# Shaping a minibinder for the KH-like domain of Der

The starting design is a 93-residue helical minibinder whose second and third helices lie against the strands of its target, the KH-like domain of the GTPase Der from Chloroherpeton thalassium.

Target: MKIDTSRLNNLMLNDIKRTPPSSKSGKEIKIKYLTQLATEPPLFGLFAGNPQLIEEHYKRFLERKLREHFGFEGTPIELKFRRK

Starting design: MDELEEIYREVERLLRRGLDPHDVREIYNIAERLIALLFDDDVEVDDEDIDEVLDVVQEFEDMYNSGKPIDREIVERFYEVLERMLEESRRRR

Predicted starting complex, target first:
């Protein structure tokens, strides 16, 4: 399933604003834009500053929100980050 | 990097033909193809060009969602960043 990019960003960036990522170093992590790169399995690309600092529990949070908004039950979700 | 050249030529075609309101959807789709290409491990793009692409894509998204007509200036900015990216790709060969 291909998700409309505008809808993807509107829903996910709101979630991220409400629950921002944090790092052990205290450095700011900014997630700026999301796009869907593939459908089988669903692969999502995220443009982010300092993406190497994003902890695993936050990646699971993002996956949980993707499932809440769009489904994908029983399907692995993959995330790919592009540094910006 | 044939995909980047295709994207460049598609935008060039739109600018040469003259833009109409129908083209906002087409240009937004072309921009999404570029965004996907930026995640290709073989593609090196300066951070400044990525920032420009994201700014331009946001402008296209705003036009698309609001039903506003295409702003030619924004399409020209997109074309200019594509040209820079294509030239950089060719230097690496």
């Amino acid at each position: 399933m291909k998700i409309d990019t505008s809808r993807l960003n509107n829903l996910m960036l709101n979630d991220i604003k409400r629950t921002p990522p944090s790092s052990k170093s205290g450095k700011e992590i900014k997630i700026k834009y999301l796009t869907q790169l593939a459908t089988e399995p669903p692969l999502f690309g995220l443009f982010a500053g300092n993406p190497q600092l994003i902890e695993e529990h936050y990646k699971r949070f993002l996956e949980r929100k993707l499932r809440e908004h769009f489904g994908f039950e029983g399907t692995p979700i993959e995330l790919k980050f592009r540094r910006k | 990097m044939d995909e980047l050249e295709e994207i460049y030529r598609e935008v060039e075609r739109l600018l040469r033909r003259g833009l109409d309101p129908h083209d906002v959807r087409e240009i937004y789709n072309i921009a999404e193809r570029l965004i996907a290409l930026l995640f290709d491990d073989d593609v090196e793009v300066d951070d400044e060009d990525i920032d420009e692409v994201l700014d331009v894509v946001q402008e296209f998204e705003d036009m698309y969602n609001s039903g506003k007509p295409i702003d030619r200036e924004i399409v020209e900015r997109f074309y200019e960043v594509l040209e820079r990216m294509l030239e950089e790709s060719r230097r690496r060969r």

The binder's Ile35, Leu38, Phe39, Ile50 and Leu54 gather around target Phe47, while its Asp41 and Asp51 form salt bridges with target Lys80 and Lys84. All structures and outcomes here are computed rather than measured.

## Candidate 1

Is L38K with F39Y deleterious to binding?

Yes, severely so in the prediction. Binder Leu38 and Phe39 both rest on target Phe47, where added charge and a hydroxyl may be hard to bury. No reliable pose emerges, and the starting design stays.

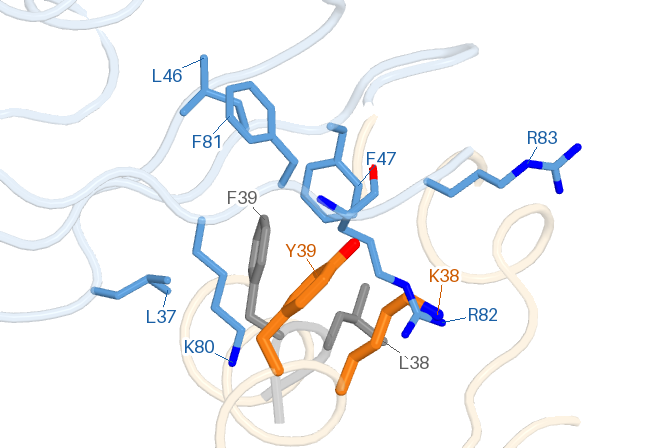
L38K and F39Y overlaid on the earlier pose near target Phe47, with old side chains gray, new ones orange and target residues blue. Only one of the repeated predictions is pictured each time, with dashes for its possible hydrogen bonds; some don't hold up in repeat predictions, and the text doesn't count them.

## Candidate 2

Would Y28Q with F39Q hurt the binder's grip?

Yes, predicted binding weakens. Binder Tyr28 only grazes the target, but Phe39 covers a patch including target Leu37, Gly45 and Phe47. Polar glutamine probably covers it poorly, though the new pose is uncertain.

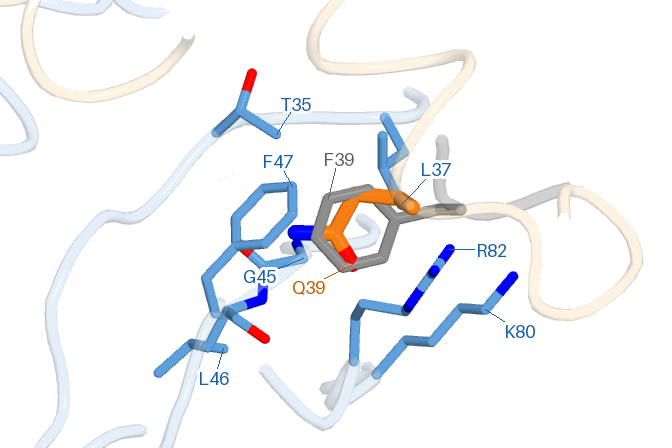
F39Q beside target Leu37, Gly45 and Phe47.

## Candidate 3

If E32S and F39I were made, would binding suffer?

Yes, it is expected to. The complex cannot be modelled dependably, but serine may miss binder Glu32's hydrogen bond to target Thr5, and isoleucine lacks phenylalanine's broad, flat face.

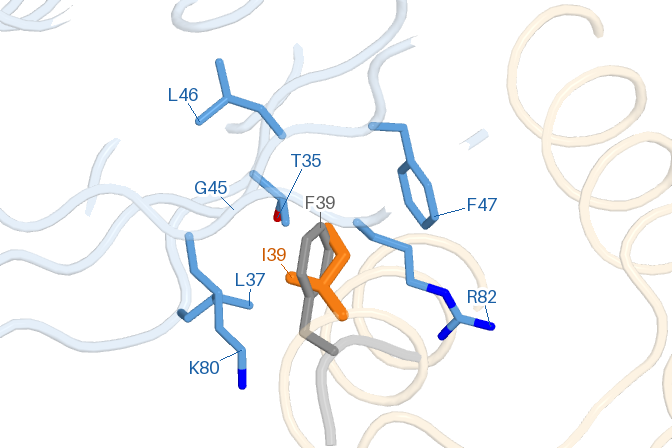
F39I beside target Thr35, Leu37 and Phe47.

## Candidate 4

Could D47N with E61R weaken the interaction?

Unlikely; predicted binding stays similar. Both original side chains merely brush the target, whereas Asn47 meets target Lys84, and Arg61 lies against target Ser6 and Asn9 and hydrogen-bonds to Asn10. These contacts bring no clear benefit, and neither mutation is kept.

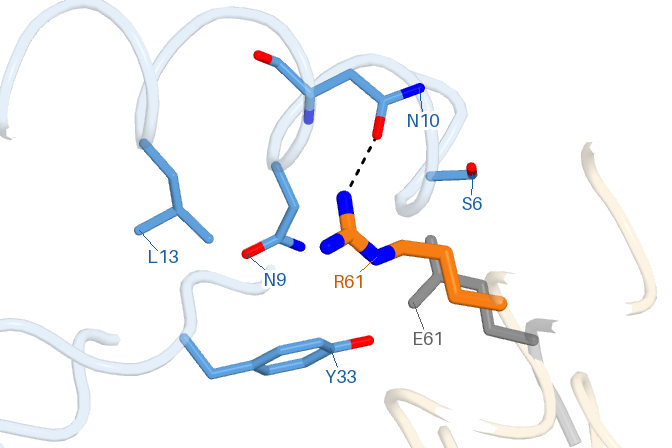
E61R near target Ser6, Asn9 and Asn10.

## Candidate 5

Is I35W with L38T deleterious to binding?

Yes, the prediction is worse, with no trustworthy pose. Binder Ile35 fits against target Thr35 and Phe47, where tryptophan may be too bulky. Threonine also offers less nonpolar surface than leucine.

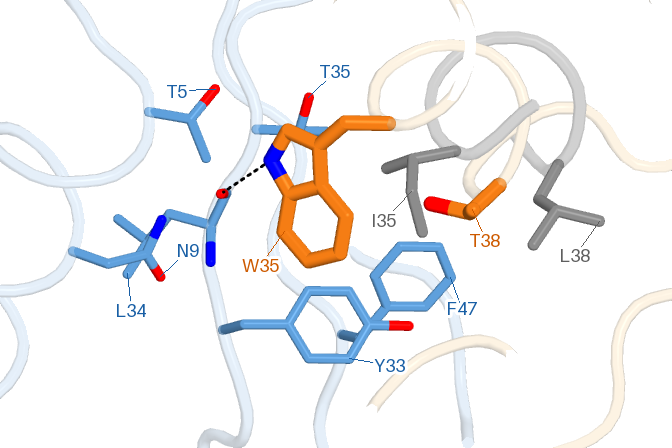
I35W and L38T near target Thr35 and Phe47.

## Candidate 6

Would F39Y with E61L hurt the binder's grip?

Yes, modelled binding weakens, and the placement is unclear. Binder Glu61 makes little contact here, so suspicion falls on adding a hydroxyl to the closely surrounded ring of binder Phe39.

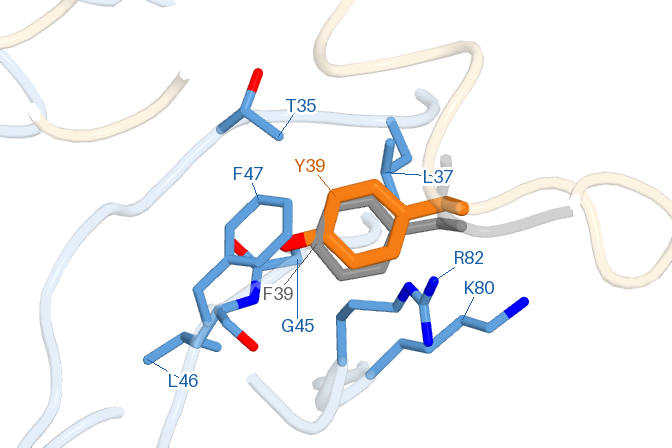
F39Y beside target Gly45, Leu46 and Phe47.

## Candidate 7

If L38V and N65S were made, would binding suffer?

No, it is predicted to hold steady. Valine preserves leucine's packing on target Phe47 and its backbone hydrogen bond to target Arg82. Serine loses asparagine's bond to target Ser6, but binder Tyr28 bonds to that residue's backbone, perhaps compensating. The pair is not retained.

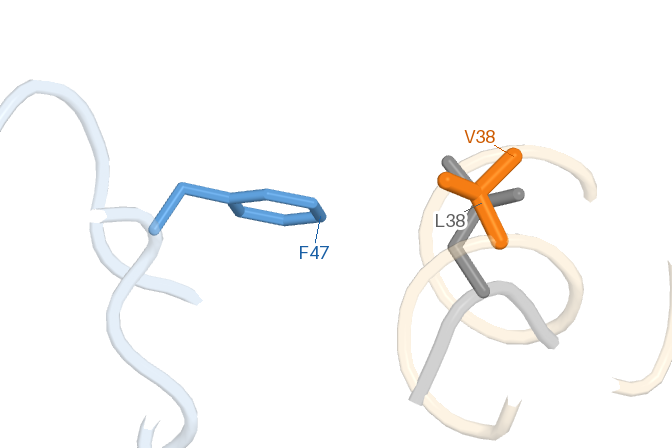
L38V beside target Phe47.

## Candidate 8

Could E32D with L38F weaken the interaction?

Unlikely; computed binding is about the same. Binder Asp32 keeps the hydrogen bond to target Thr5 and adds others to Tyr33 and Thr35, while binder Phe38 repeats leucine's contacts. Stripping water from aspartate may cost what those bonds earn. The starting design remains.

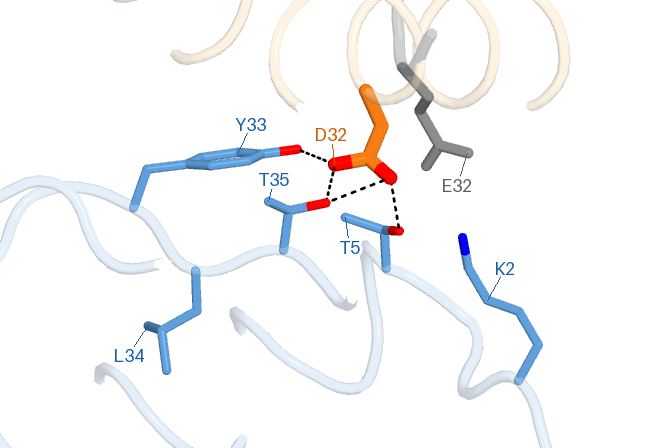
E32D near target Thr5, Tyr33 and Thr35.

## Candidate 9

Is E32N with I35L deleterious to binding?

No; it is predicted to be highly advantageous, and this becomes the best design so far. The binder shifts: its residue 32 trades a hydrogen bond with target Thr5 for one with Lys2, and its residue 35 leaves target Phe47 for Leu37 while still touching Thr35. Binder Tyr28 also bonds to target Lys2, and binder Glu61 to the backbone of target Thr5. The new seating may explain the gain, but neither mutation can be credited alone.

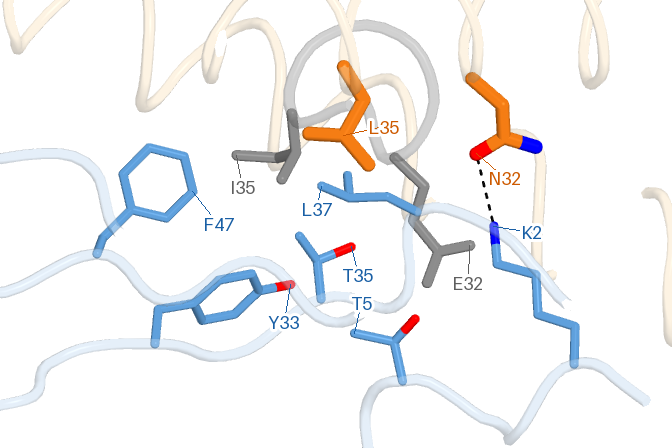
E32N and I35L near target Lys2, Thr35 and Leu37.

## Candidate 10

Would V45N with L54F hurt the binder's grip?

Yes, predicted binding falls sharply. Asparagine loses binder Val45's backbone hydrogen bond to target Arg82. Binder Leu54 contacts target Tyr33 and Phe47, but phenylalanine exchanges Phe47 for Thr5, perhaps because its ring fits the original space poorly.

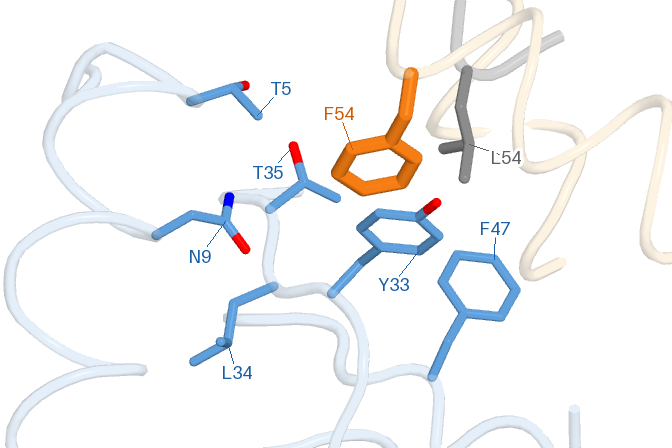
L54F near target Thr5, Tyr33 and Phe47.

## Candidate 11

If L35W and Q58T were made, would binding suffer?

Yes, a large loss is predicted, without a credible pose. Binder Gln58 is peripheral, so the likelier cause is tryptophan crowding the spot where leucine meets target Thr35 and Leu37.

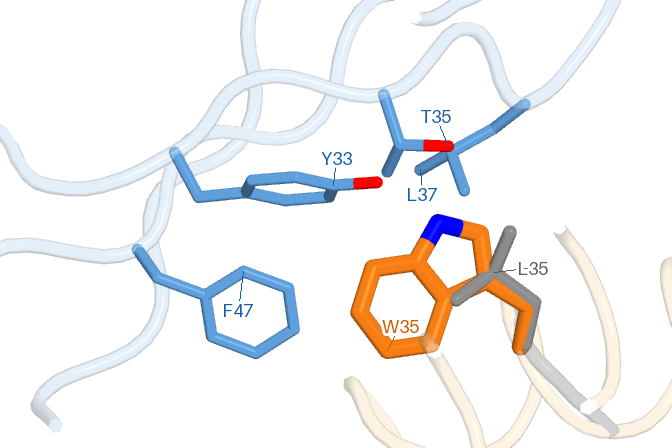
L35W overlaid on the earlier pose near target Thr35 and Leu37.

## Candidate 12

Could E6R with L38F weaken the interaction?

Yes, it is expected to. Binder position 6 makes no lasting contact either way. Binder Phe38 reaches target Phe47, which leucine no longer does, but hydrogen bonds from binder Asn32 to target Lys2 and binder Val43 to target Arg82 disappear, possibly outweighing that packing.

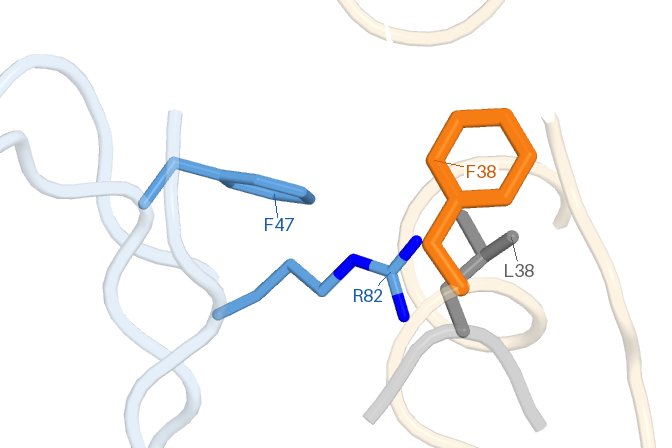
L38F beside target Phe47 and Arg82.

## Candidate 13

Is F39N with L54F deleterious to binding?

Yes, strongly so in the model. Binder Asn39 retains only part of phenylalanine's footprint, losing target Thr35, Leu46 and Lys80 through Arg82. Binder Phe54 adds contact with target Thr5, but the pose moves and the bonds to target Lys2 vanish.

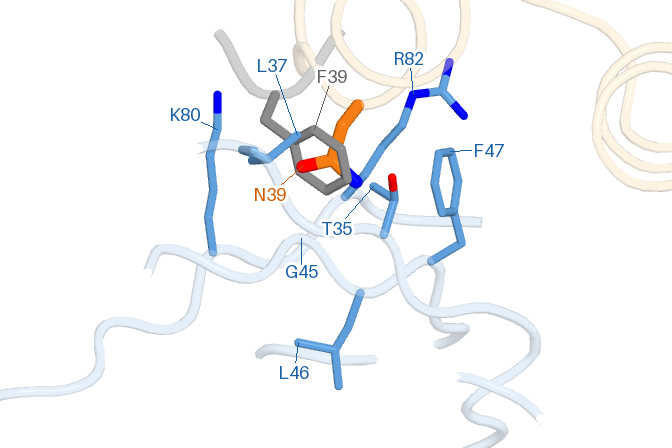
F39N beside target Leu37, Gly45 and Phe47.

## Candidate 14

Would N32D with L54I hurt the binder's grip?

Yes, computed binding weakens. Isoleucine keeps leucine's partners, target Tyr33 and Phe47, but binder residue 32 bonds to target Thr5 instead of Lys2. Binder Leu35 returns from target Leu37 to Phe47, suggesting a retreat toward the starting arrangement.

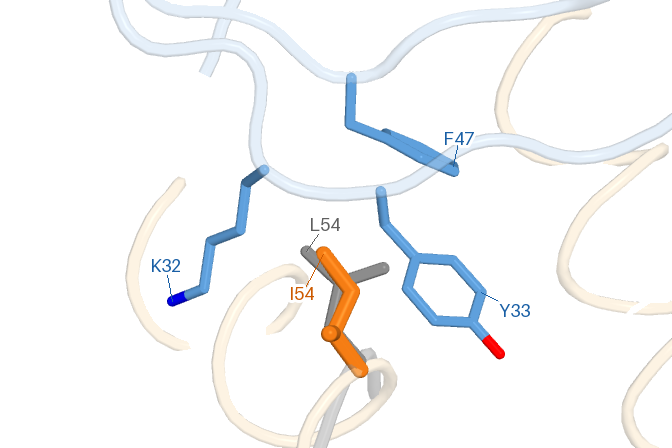
L54I near target Tyr33 and Phe47, with the old binder overlaid on the new pose.

## Candidate 15

If Q58R and E61D were made, would binding suffer?

Yes, predicted binding declines. Binder Arg58 bonds to the backbone of target Lys32, where glutamine had no such bond, and the shorter Asp61 bonds to target Tyr33 instead of Thr5. The binder shifts and loses its bonds to target Lys2, apparently a poor trade.

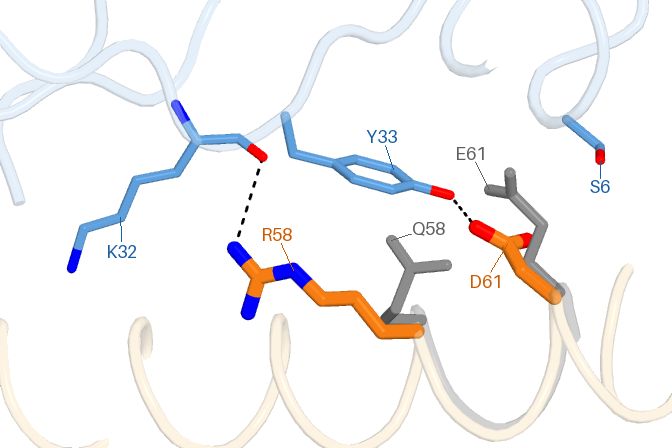
Q58R and E61D near target Lys32 and Tyr33, with the old binder overlaid on the new pose.

## Candidate 16

Could A36V with V57A weaken the interaction?

Unlikely; it is predicted to strengthen it, and this becomes the best design so far. Binder Ala36 hardly reaches target Leu37, whereas the larger valine packs against it. Binder position 57 has no persistent contact before or after. The new hydrophobic contact plausibly helps, although valine is not tested alone, and binder Leu35's packing and Asn32's hydrogen bond are lost.

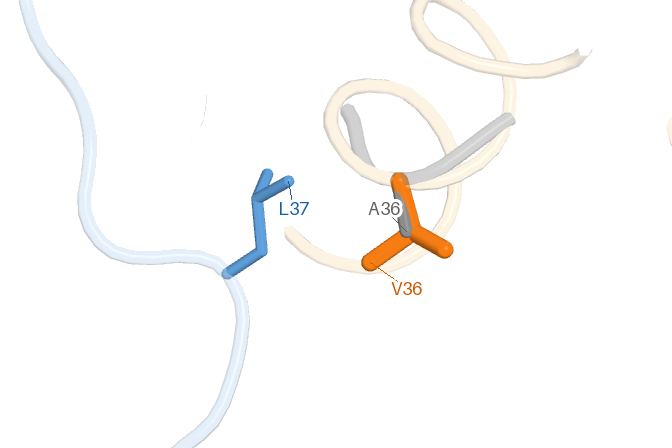
A36V beside target Leu37.

## Candidate 17

Is E6R with E61L deleterious to binding?

Yes, the predicted loss is large. Binder position 6 again lacks steady contact. Replacing binder Glu61 removes a like charge near target Asp4, but leucine cannot reproduce its hydrogen bonds to target Thr5, which seem to matter more. It settles on target Ser6 as the pose shifts.

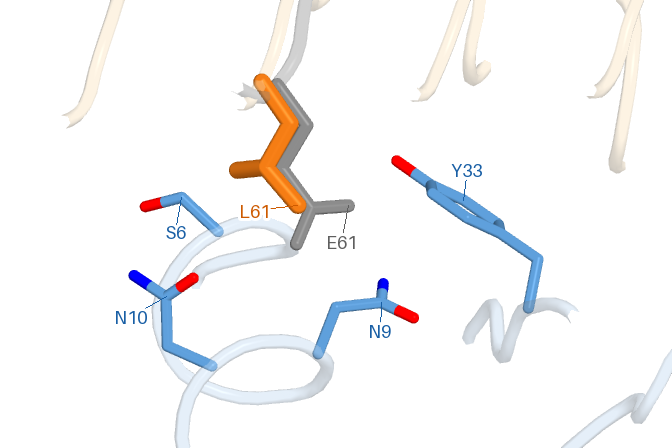
E61L near target Ser6 and Tyr33, with the old binder overlaid on the new pose.

## Candidate 18

Would V43A with L54F hurt the binder's grip?

Yes, modelled binding is much weaker. Alanine keeps valine's backbone bond to target Arg82, pointing to phenylalanine as the likelier cause. Its ring adds contacts with target Thr5 and Thr35, but binder Tyr28 loses target Lys2, and binder Phe39 loses packing on target Lys80 and Phe81.

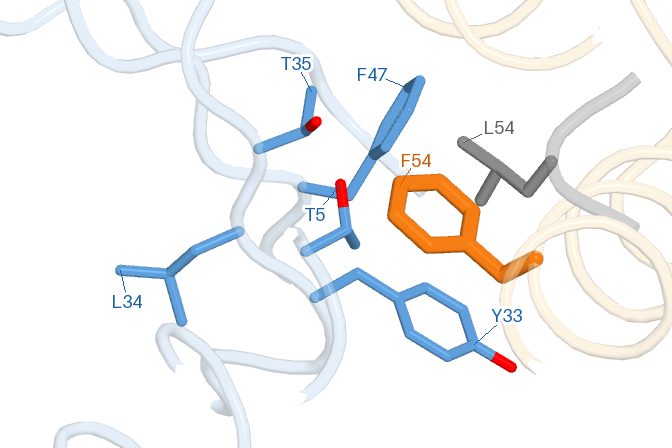
L54F near target Tyr33, Thr35 and Phe47.

## What this target wants

The best design overall is candidate 16, carrying E32N, I35L, A36V and V57A. It has a confidently modelled interface and far better predicted binding than the start.

Final design: MDELEEIYREVERLLRRGLDPHDVREIYNIANRLLVLLFDDDVEVDDEDIDEVLDVAQEFEDMYNSGKPIDREIVERFYEVLERMLEESRRRR

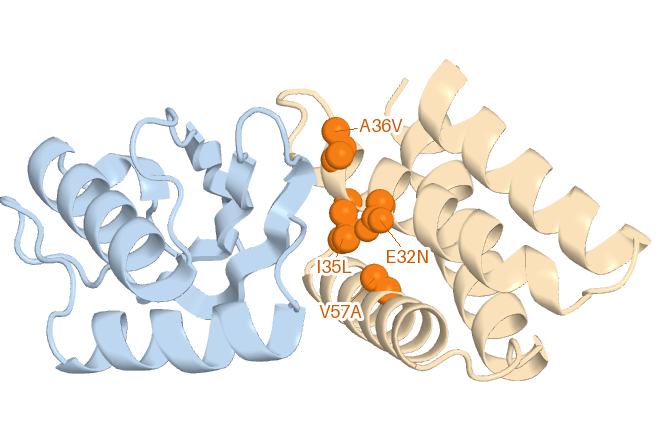
The final complex, with the target pale blue, the binder pale orange and side chains that differ from the start as orange spheres.

The predictions favor closely fitted hydrophobic side chains over the target's strands: binder Phe39 on the patch around target Gly45 and Phe47, Val36 on target Leu37, Ile50 on target Phe47, and Leu54 on target Tyr33 and Phe47. Binder Asn32 and Leu35 are favored as a pair, perhaps for how they seat the helix.

Around this core, the favored contacts are polar. Binder Tyr28 and Glu61 hydrogen-bond to target Lys2 and Thr5 respectively, and binder Asp51 pairs with target Lys84. Binder residues 38, 43 and 45 hold target Arg82 through backbone bonds.

Because mutations come in pairs, individual blame is an inference. Still, the predictions disfavor replacing binder Phe39, or introducing tryptophan at 35, lysine or threonine at 38, phenylalanine at 54, or leucine or aspartate at 61. They favor added contacts only when the core packing and most of its polar anchors survive.